Nanobody design against a carrier domain-containing protein

The target is a carrier domain-containing protein from Acidobacteriaceae, possibly a single domain of it: MGLDTVEIILRTEETFAIDLPDSDCAQVRTVGDLYRLVLEKLSLPYQPATETEAIPTAHNRSRLRTVTPFDFTTPDVWLTLKALIIDQLQVKDSEVHEQATFIHDLGCD

The starting nanobody, numbered sequentially rather than by an antibody scheme: EVQLVESGGGVVQPGGSLRLSCVASRITVSRSIMAWYRQTPGNQRDWLATITIRGTTIYADSVKGRFTVSRDNAKNTVYLQMNSLRPEDTALYYCRDLITLYWGQGTLVTVSS

Here is the predicted structure of the unmutated complex.
Amino acid sequence: MGLDTVEIILRTEETFAIDLPDSDCAQVRTVGDLYRLVLEKLSLPYQPATETEAIPTAHNRSRLRTVTPFDFTTPDVWLTLKALIIDQLQVKDSEVHEQATFIHDLGCD
Amino acid sequence: EVQLVESGGGVVQPGGSLRLSCVASRITVSRSIMAWYRQTPGNQRDWLATITIRGTTIYADSVKGRFTVSRDNAKNTVYLQMNSLRPEDTALYYCRDLITLYWGQGTLVTVSS
Repeated sequence: MGLDTVEIILRTEETFAIDLPDSDCAQVRTVGDLYRLVLEKLSLPYQPATETEAIPTAHNRSRLRTVTPFDFTTPDVWLTLKALIIDQLQVKDSEVHEQATFIHDLGCD
Repeated sequence: EVQLVESGGGVVQPGGSLRLSCVASRITVSRSIMAWYRQTPGNQRDWLATITIRGTTIYADSVKGRFTVSRDNAKNTVYLQMNSLRPEDTALYYCRDLITLYWGQGTLVTVSS
């Protein structure tokens, strides 16, 4: 695992307050793989990354409260994960999608 | 607890400009991922822009080229510069810390002649 990939995993763990053990991360090849893994760890339903709609109206979000699993939504996970990847790899917004491979498409080697 | 306080909203004519500020406390904006959203009555909150820890900016297609997110680390403040405003930009604007998921209280922007 290259330095960029390790840093992306560490920042993902830190950002979402989850544990991503090496055994789970060994199966991560694409951005979509990491996205689905984070959703699984947060007990959130999968939703295609192409949907960037706001949180469903049934959410009564706290205006100023601590992070909990119920405050994350699936679109939040995607937008945040995308931002982490762009920040670490300095790739273009258009290059980050679920099918993008870390090694071949994003140059994470 | 984290607090995010937006300001700079107001009434402006179409084609005008406004600069929104989001002052943060108990987090450091340069070590977080900060974002702007807006909400119109009866609708969901729409993501607009993000500034990453390293300062890379990302924009929704609807505002690309008109809005600019920036920050002043010394003031622990994130800005949204809004140019070429249109009536459809009328909304309550929120900043958000994507790491802690805190929202600000919002600042109202009205674009109307």

All structures here, and all changes in binding, are computed predictions rather than measurements.

1. Problem: Which direction does binding move with the binder replacements Thr100→Gly + Leu101→Arg? Solution: Upward, by prediction. In CDR3, Leu101 rests on target Phe72, whereas Arg101 covers Phe70 too, and Gly100 grazes target Pro69 where threonine had no stable partner. The binder shifts, bringing its Tyr37 and Arg96 to target Glu53. Arginine can lie well against aromatic rings, but either replacement could be responsible. This candidate becomes the reference, the design that later candidates are built on and compared with until one betters it.

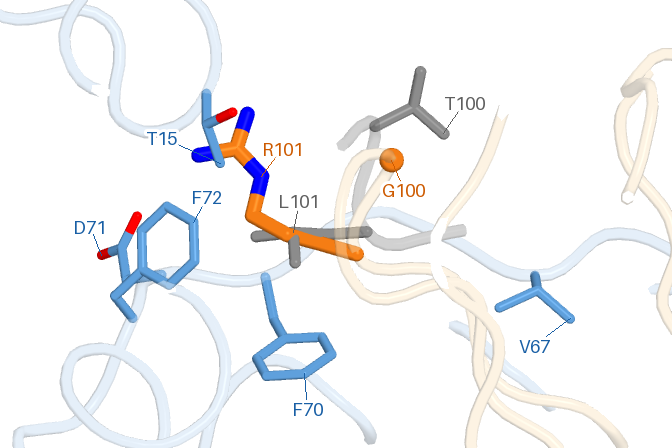
Thr100→Gly + Leu101→Arg near target Phe70 and Phe72, with old side chains gray, new ones orange and target residues blue. In every panel, a dashed line is a polar contact in that particular model; the description keeps to bonds found in a majority of the models.

2. Problem: Can you tell whether Thr52→Ile + Ile53→Arg damages the interface? Solution: Yes, binding is predicted to suffer. In the reference, Thr52 of CDR2 hydrogen-bonds to target Asp87, while Ile53 only brushes target Arg11 and Asp87. Isoleucine has no hydroxyl to supply that bond, but the candidate cannot be placed reliably, so the cause stays open.

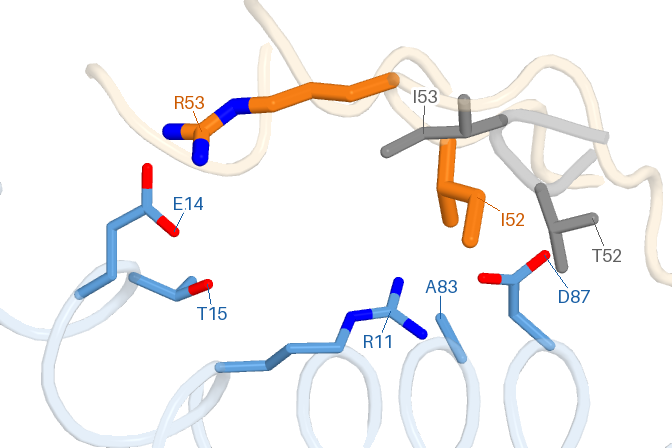
Thr52→Ile + Ile53→Arg beside target Arg11, Ala83 and Asp87.

3. Problem: Does Ile53→Thr + Arg96→Glu compromise recognition of the target? Solution: No, predicted recognition improves. Thr53 turns a glancing contact into hydrogen bonding with target Asp87 through both backbone and side chain. Glu96 gives up arginine's salt bridges to target Glu53 and Asp76, but the binder moves and its Arg45 pairs with Asp76. Binder Tyr37 and Thr52 lose their hydrogen bonds. The new hold on Asp87 may outweigh these losses, though neither replacement is tested alone. Both enter the reference.

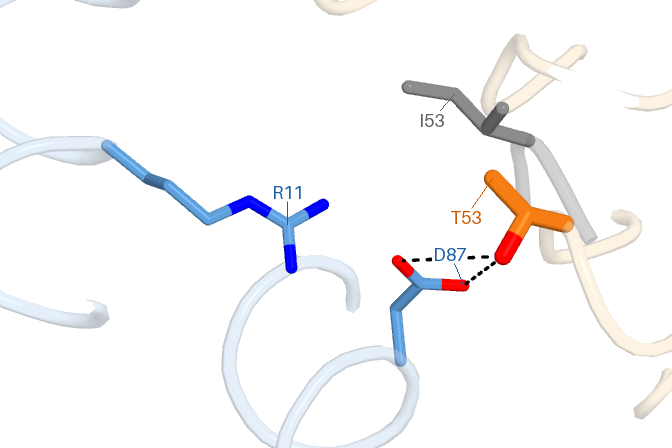
Ile53→Thr with target Arg11 and Asp87.

4. Problem: Which direction does binding move with Ile33→Trp + Ile99→Thr? Solution: Steeply downward, in the prediction. Ile33 of CDR1 sits against Ala83, Leu84 and Asp87 on a target helix, and Ile99 skims target Arg11, Thr15 and Leu84. Tryptophan may be too bulky there, but no dependable structure emerges to confirm it.

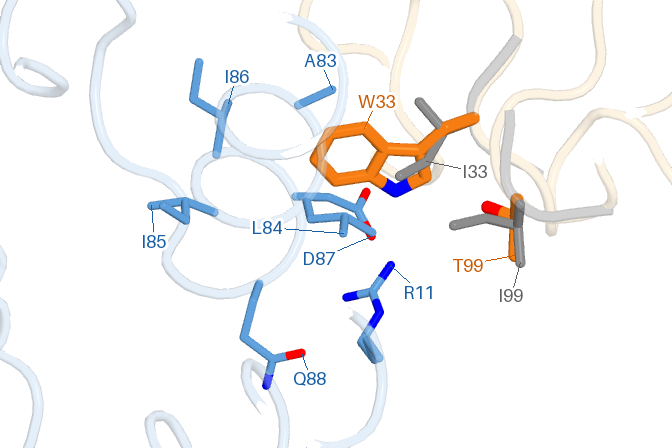
Ile33→Trp + Ile99→Thr laid onto the reference pose, near target Ala83, Leu84 and Asp87.

5. Problem: Would you say Thr56→Leu damages the interface? Solution: Yes, binding is expected to suffer badly. Thr56 of CDR2 leans on target Ile86. Leucine might seem a natural partner for isoleucine, yet this replacement alone leaves the binder without a convincing placement. Threonine's smaller size or its hydroxyl presumably matters.

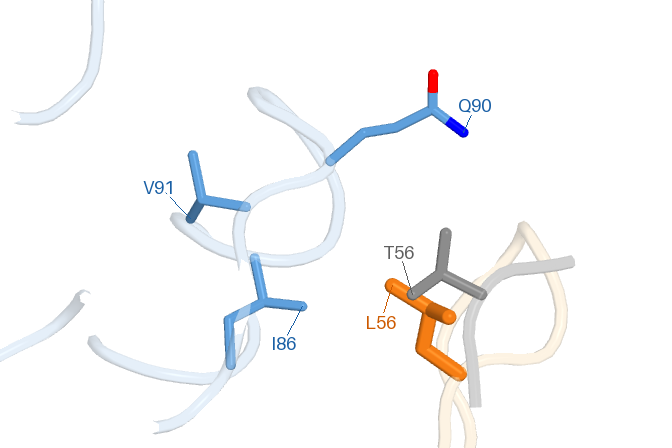
Thr56→Leu beside target Ile86, Gln90 and Val91.

6. Problem: Does Thr28→Ile + Arg101→Leu compromise recognition? Solution: Yes, modelled recognition is severely compromised. Thr28 of CDR1 has no lasting contact, while Arg101 lies against target Thr68 and Phe72. Losing the arginine is thus the likelier cause, although the candidate's structure is too uncertain to show it.

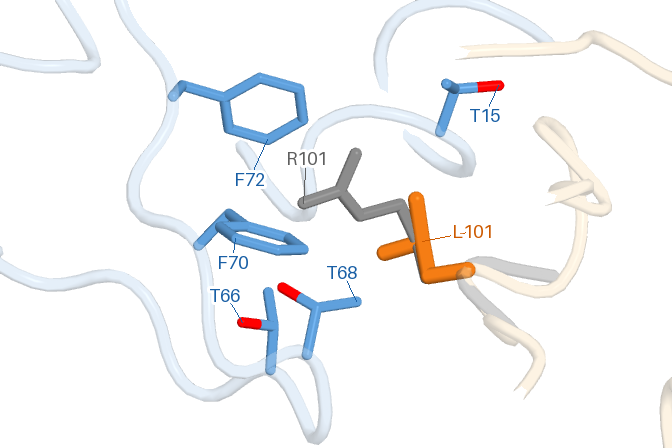
Arg101→Leu laid onto the reference pose, near target Thr68, Phe70 and Phe72.

7. Problem: Which way does binding move with Thr52→Val + Arg101→Asn? Solution: Downward, as computed. Valine, shaped much like threonine, stays against target Asp87. Asn101 only skims target Thr68, Pro69 and Phe72, and the binder shifts. Asparagine is plausibly too short for this target loop, though valine may share the blame.

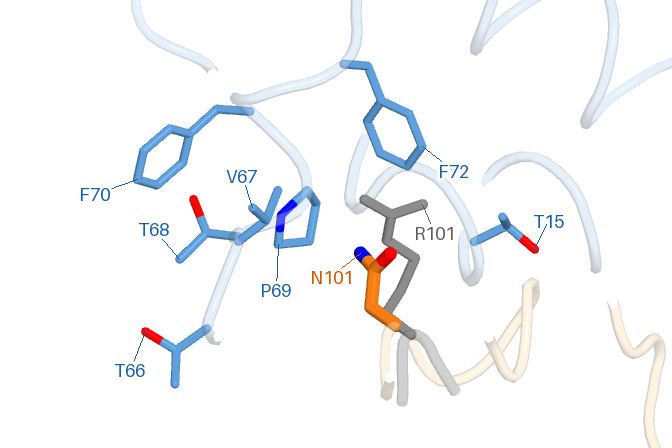
Arg101→Asn with target Thr68, Pro69 and Phe72.

8. Problem: Can you tell whether Arg54→Gly damages the interface? Solution: Yes, predicted binding suffers greatly. Arg54 of CDR2 lies along target Gln90, whereas glycine loses that contact and just grazes target Asp87. Removing the side chain may also loosen the binder loop that presents Thr53.

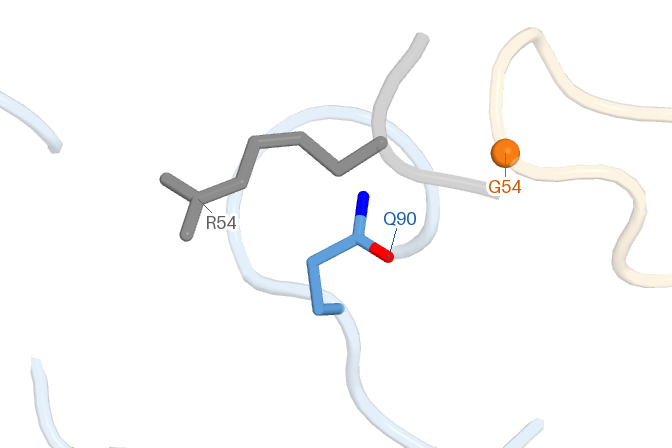
Arg54→Gly beside target Gln90.

9. Problem: Does Thr53→Met + Arg54→Tyr compromise recognition? Solution: Yes, heavily, by prediction. Methionine lacks the hydroxyl that Thr53 offers target Asp87, and tyrosine puts a rigid ring where arginine meets target Gln90. Either could disturb CDR2, but the candidate has no trustworthy pose from which to judge.

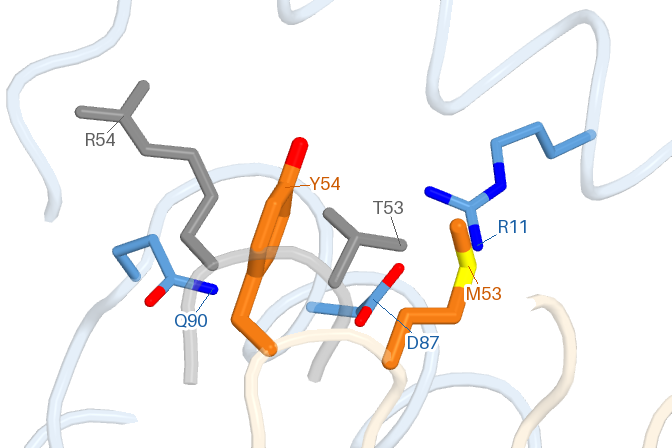
Thr53→Met + Arg54→Tyr near target Arg11, Asp87 and Gln90.

10. Problem: Which direction does binding move with Ile99→Leu? Solution: Upward, in the prediction. Ile99 of CDR3 hardly reaches the target, while leucine settles onto target Thr15 and Leu84. As the pose adjusts, binder Leu98 gains target Thr80 and binder Trp103 gains target Phe70, although Ile33 lets go of Leu84. The two side chains are isomers, so the benefit probably comes from shape, with leucine branching farther from the backbone. Leu99 joins the reference.

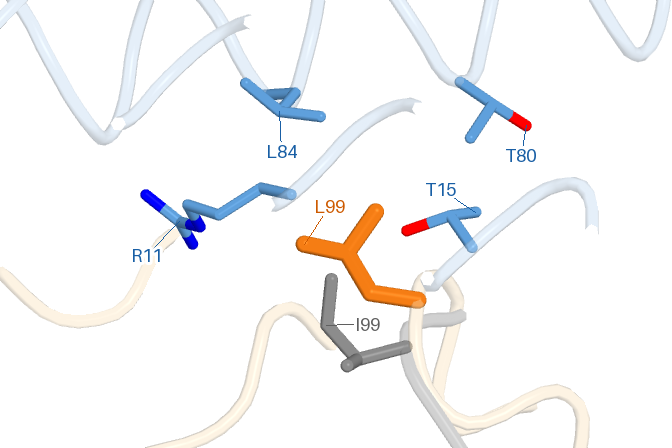
Ile99→Leu among target Arg11, Thr15, Thr80 and Leu84.

11. Problem: Would you say Thr53→Pro damages the interface? Solution: Yes, a large loss of binding is predicted. Proline has neither a backbone NH nor a hydroxyl, so the hydrogen bonds from this position to target Asp87 vanish. Binder Thr52 regains a bond to Asp87 in the shifted pose, apparently a poor substitute.

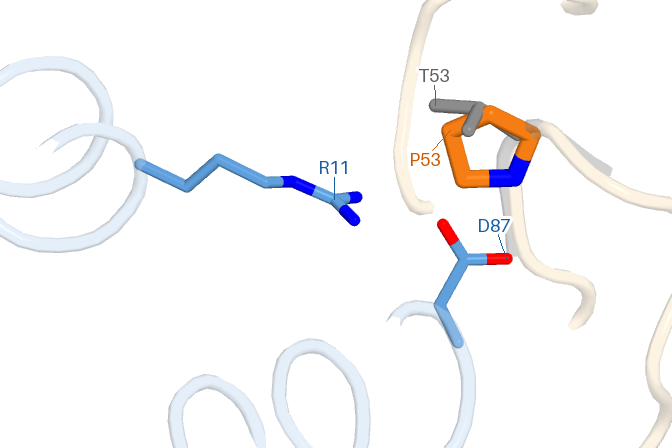
Thr53→Pro near target Arg11 and Asp87, with the old binder laid onto the new pose.

12. Problem: Does Arg54→Lys + Gly100→Leu compromise recognition? Solution: Yes, computed recognition falls sharply. Lysine keeps the contact with target Gln90, and Leu100 reaches target Thr15 where glycine had no steady partner. Yet the binder adopts a different pose. The local contacts do not explain the loss, a reminder that an added contact need not be a gain.

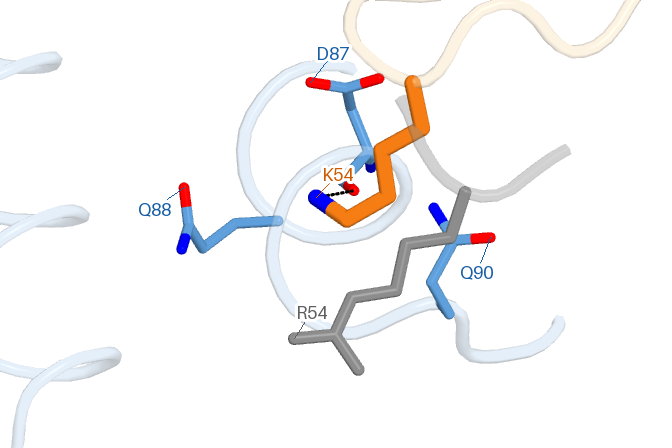
Arg54→Lys with target Asp87, Gln88 and Gln90.

13. Problem: Which way does binding move with Thr53→Arg + Arg54→Thr? Solution: Far downward, as modelled. Arg53 keeps the backbone hydrogen bond to target Asp87 and adds a salt bridge, but brings its positive charge close to target Arg11. Thr54 hydrogen-bonds to target Gln90, while binder Leu99 slips off target Leu84. Repulsion and the missing hydroxyl at 53 may outweigh the new bonds.

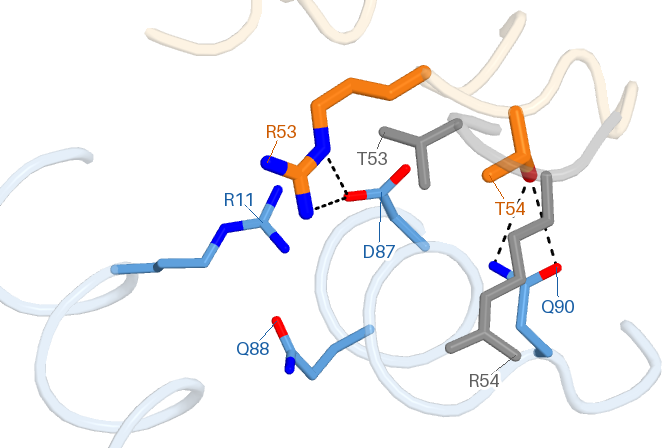
Thr53→Arg + Arg54→Thr beside target Arg11, Asp87 and Gln90.

14. Problem: Can you tell whether Ile33→Val + Leu99→Asn damages the interface? Solution: Yes, binding is expected to suffer severely. Valine shortens the side chain that meets target Ala83 and Asp87, and asparagine puts a polar amide where leucine covers target Thr15 and Leu84. Lost nonpolar contact is a reasonable guess, though the candidate finds no reliable placement.

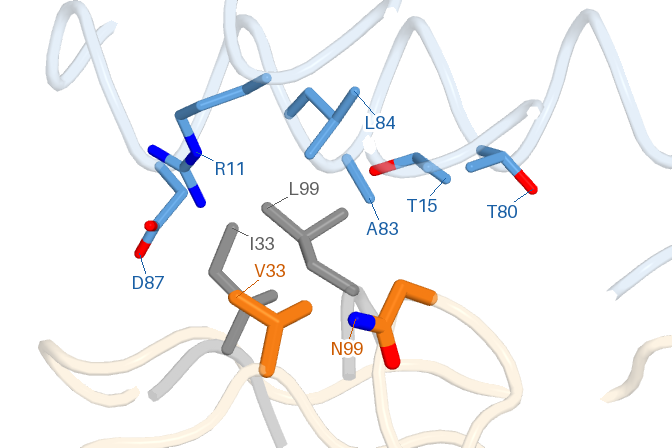
Ile33→Val + Leu99→Asn near target Thr15, Ala83, Leu84 and Asp87.

15. Problem: Does Leu98→Phe + Leu99→Val compromise recognition? Solution: Yes, predicted recognition is much poorer. Phe98 still rests on target Thr80, but Val99 loses target Leu84 and only brushes Glu14 and Thr15. Binder Gln44 also loses its hydrogen bond to the backbone of target Ala54. Valine seems to lack the reach, though the larger ring at 98 could contribute.

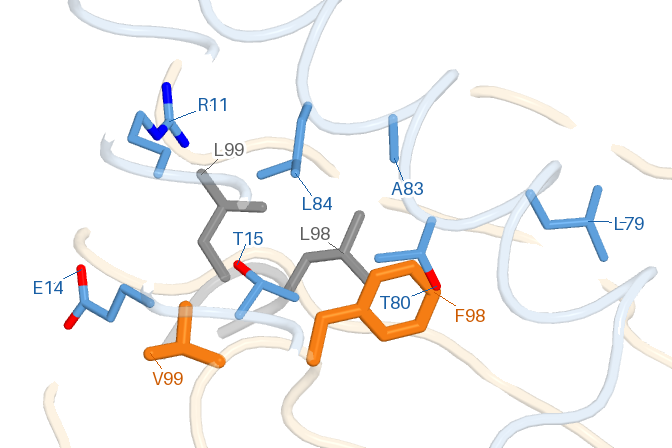
Leu98→Phe + Leu99→Val with target Glu14, Thr15, Thr80 and Leu84.

16. Problem: Which direction does binding move with Thr53→Arg + Arg54→Leu? Solution: Sharply downward, by prediction. Leu54 stays against target Gln90, and Arg53 again bridges to target Asp87 while approaching Arg11. Binder Trp103 leaves target Phe70. The echo of candidate 13 supports charge repulsion as a cause, but both candidates also remove Arg54.

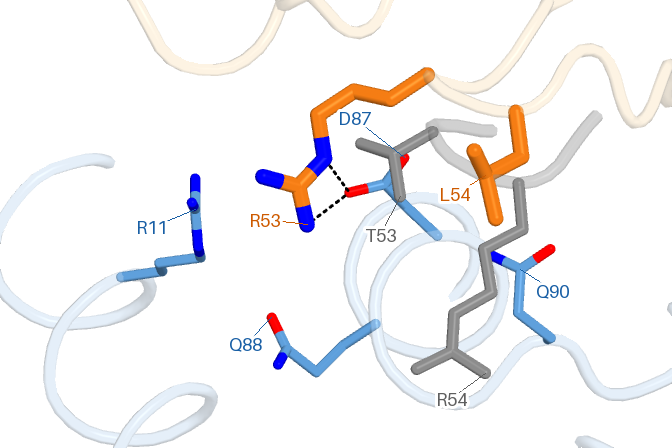
Thr53→Arg + Arg54→Leu near target Arg11, Asp87 and Gln90.

17. Problem: Would you say Ile33→Leu + Ile58→Thr damages the interface? Solution: Yes, modelled binding suffers heavily. Both isoleucines face the same target helix, Ile33 at Ala83 and Asp87, and Ile58 of CDR2 at Ile86, with a further contact to target Asp93. Altered branching at 33 or less nonpolar surface at 58 could spoil the fit, but the new contacts are too uncertain to read.

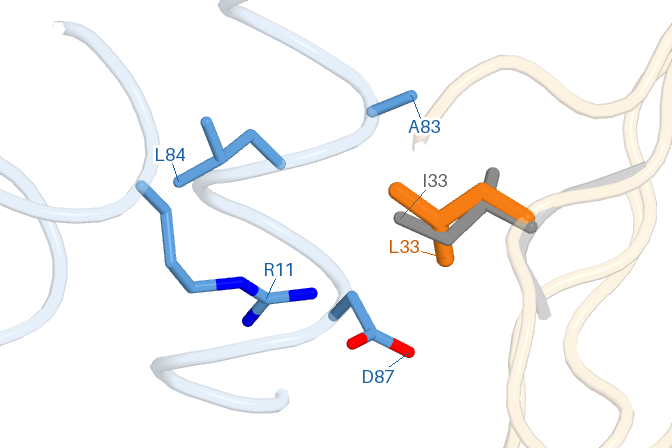
Ile33→Leu laid onto the reference pose, beside target Ala83, Leu84 and Asp87.

18. Problem: Does Thr52→Arg compromise recognition? Solution: Yes, severely, as computed. Thr52 sits against target Asp87, so a salt bridge looks tempting, yet no credible complex results. The position probably lacks room for so long a side chain, whatever its charge.

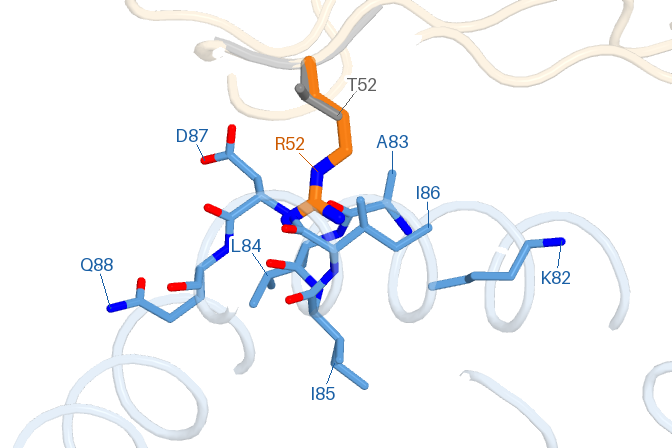
Thr52→Arg laid onto the reference pose, near target Ala83, Ile86 and Asp87.

19. Problem: Which way does binding move with Thr53→Asn + Thr56→Met? Solution: A long way downward, in the prediction. Asn53 keeps the backbone hydrogen bond to target Asp87 but loses the side-chain one, while Met56 spans target Ile86 and Gln90. Binder Thr52 and Arg54 pick up bonds to Asp87, but Leu98 leaves target Thr80 and Gln44 loses its bond to target Ala54. Both positions have proved sensitive alone, so either replacement may be responsible.

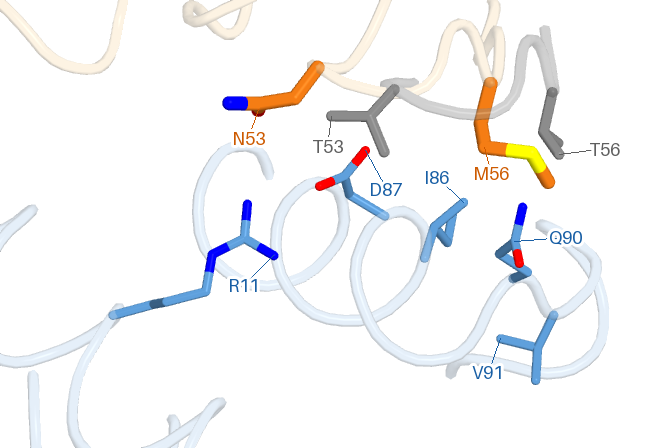
Thr53→Asn + Thr56→Met with target Ile86, Asp87 and Gln90.

The best design overall is candidate 10, carrying Ile53→Thr + Arg96→Glu + Ile99→Leu + Thr100→Gly + Leu101→Arg. It is predicted to bind far better than the starting nanobody, with moderate confidence in its interface.

Its sequence is: EVQLVESGGGVVQPGGSLRLSCVASRITVSRSIMAWYRQTPGNQRDWLATITTRGTTIYADSVKGRFTVSRDNAKNTVYLQMNSLRPEDTALYYCEDLLGRYWGQGTLVTVSS

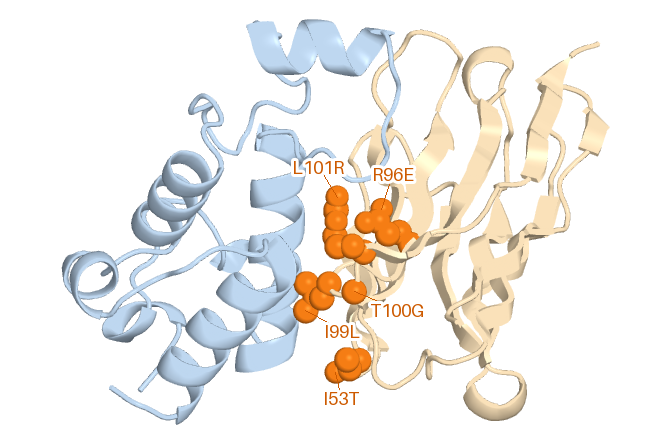
The final complex, with the target pale blue, the binder pale orange and side chains that differ from the start as orange spheres.

The predictions favor a binder that fits closely along the target helix from Asp76 to Asp87. In CDR2, they prefer a small hydrogen-bond donor at 53, where threonine holds target Asp87 by backbone and hydroxyl. Around it they favor compact threonines at 52 and 56, and arginine at 54 against target Gln90. Binder Ile33 and Ile58 supply nonpolar contact with the helix, although each is only tested alongside another replacement.

In CDR3, the predictions favor leucine at 99, reaching target Thr15 and Leu84, which is the only gain traced to a single replacement. Beside it, Leu98 covers target Thr80. Gly100 with a long Arg101 at target Phe72 is favored as a pair, as is Glu96 with Thr53. The binder framework completes the interface, with Gln44 at target Ala54, Arg45 at Asp76, Trp47 at Leu79, and Trp103 at Pro69 and Phe70.

The clearest things to avoid, on these predictions, are arginine at binder position 52, proline at 53, glycine at 54 and leucine at 56. Paired replacements also caution against positive charge at 53 near target Arg11, reshaping Ile33, and short or polar side chains at 99 or shorter ones at 101.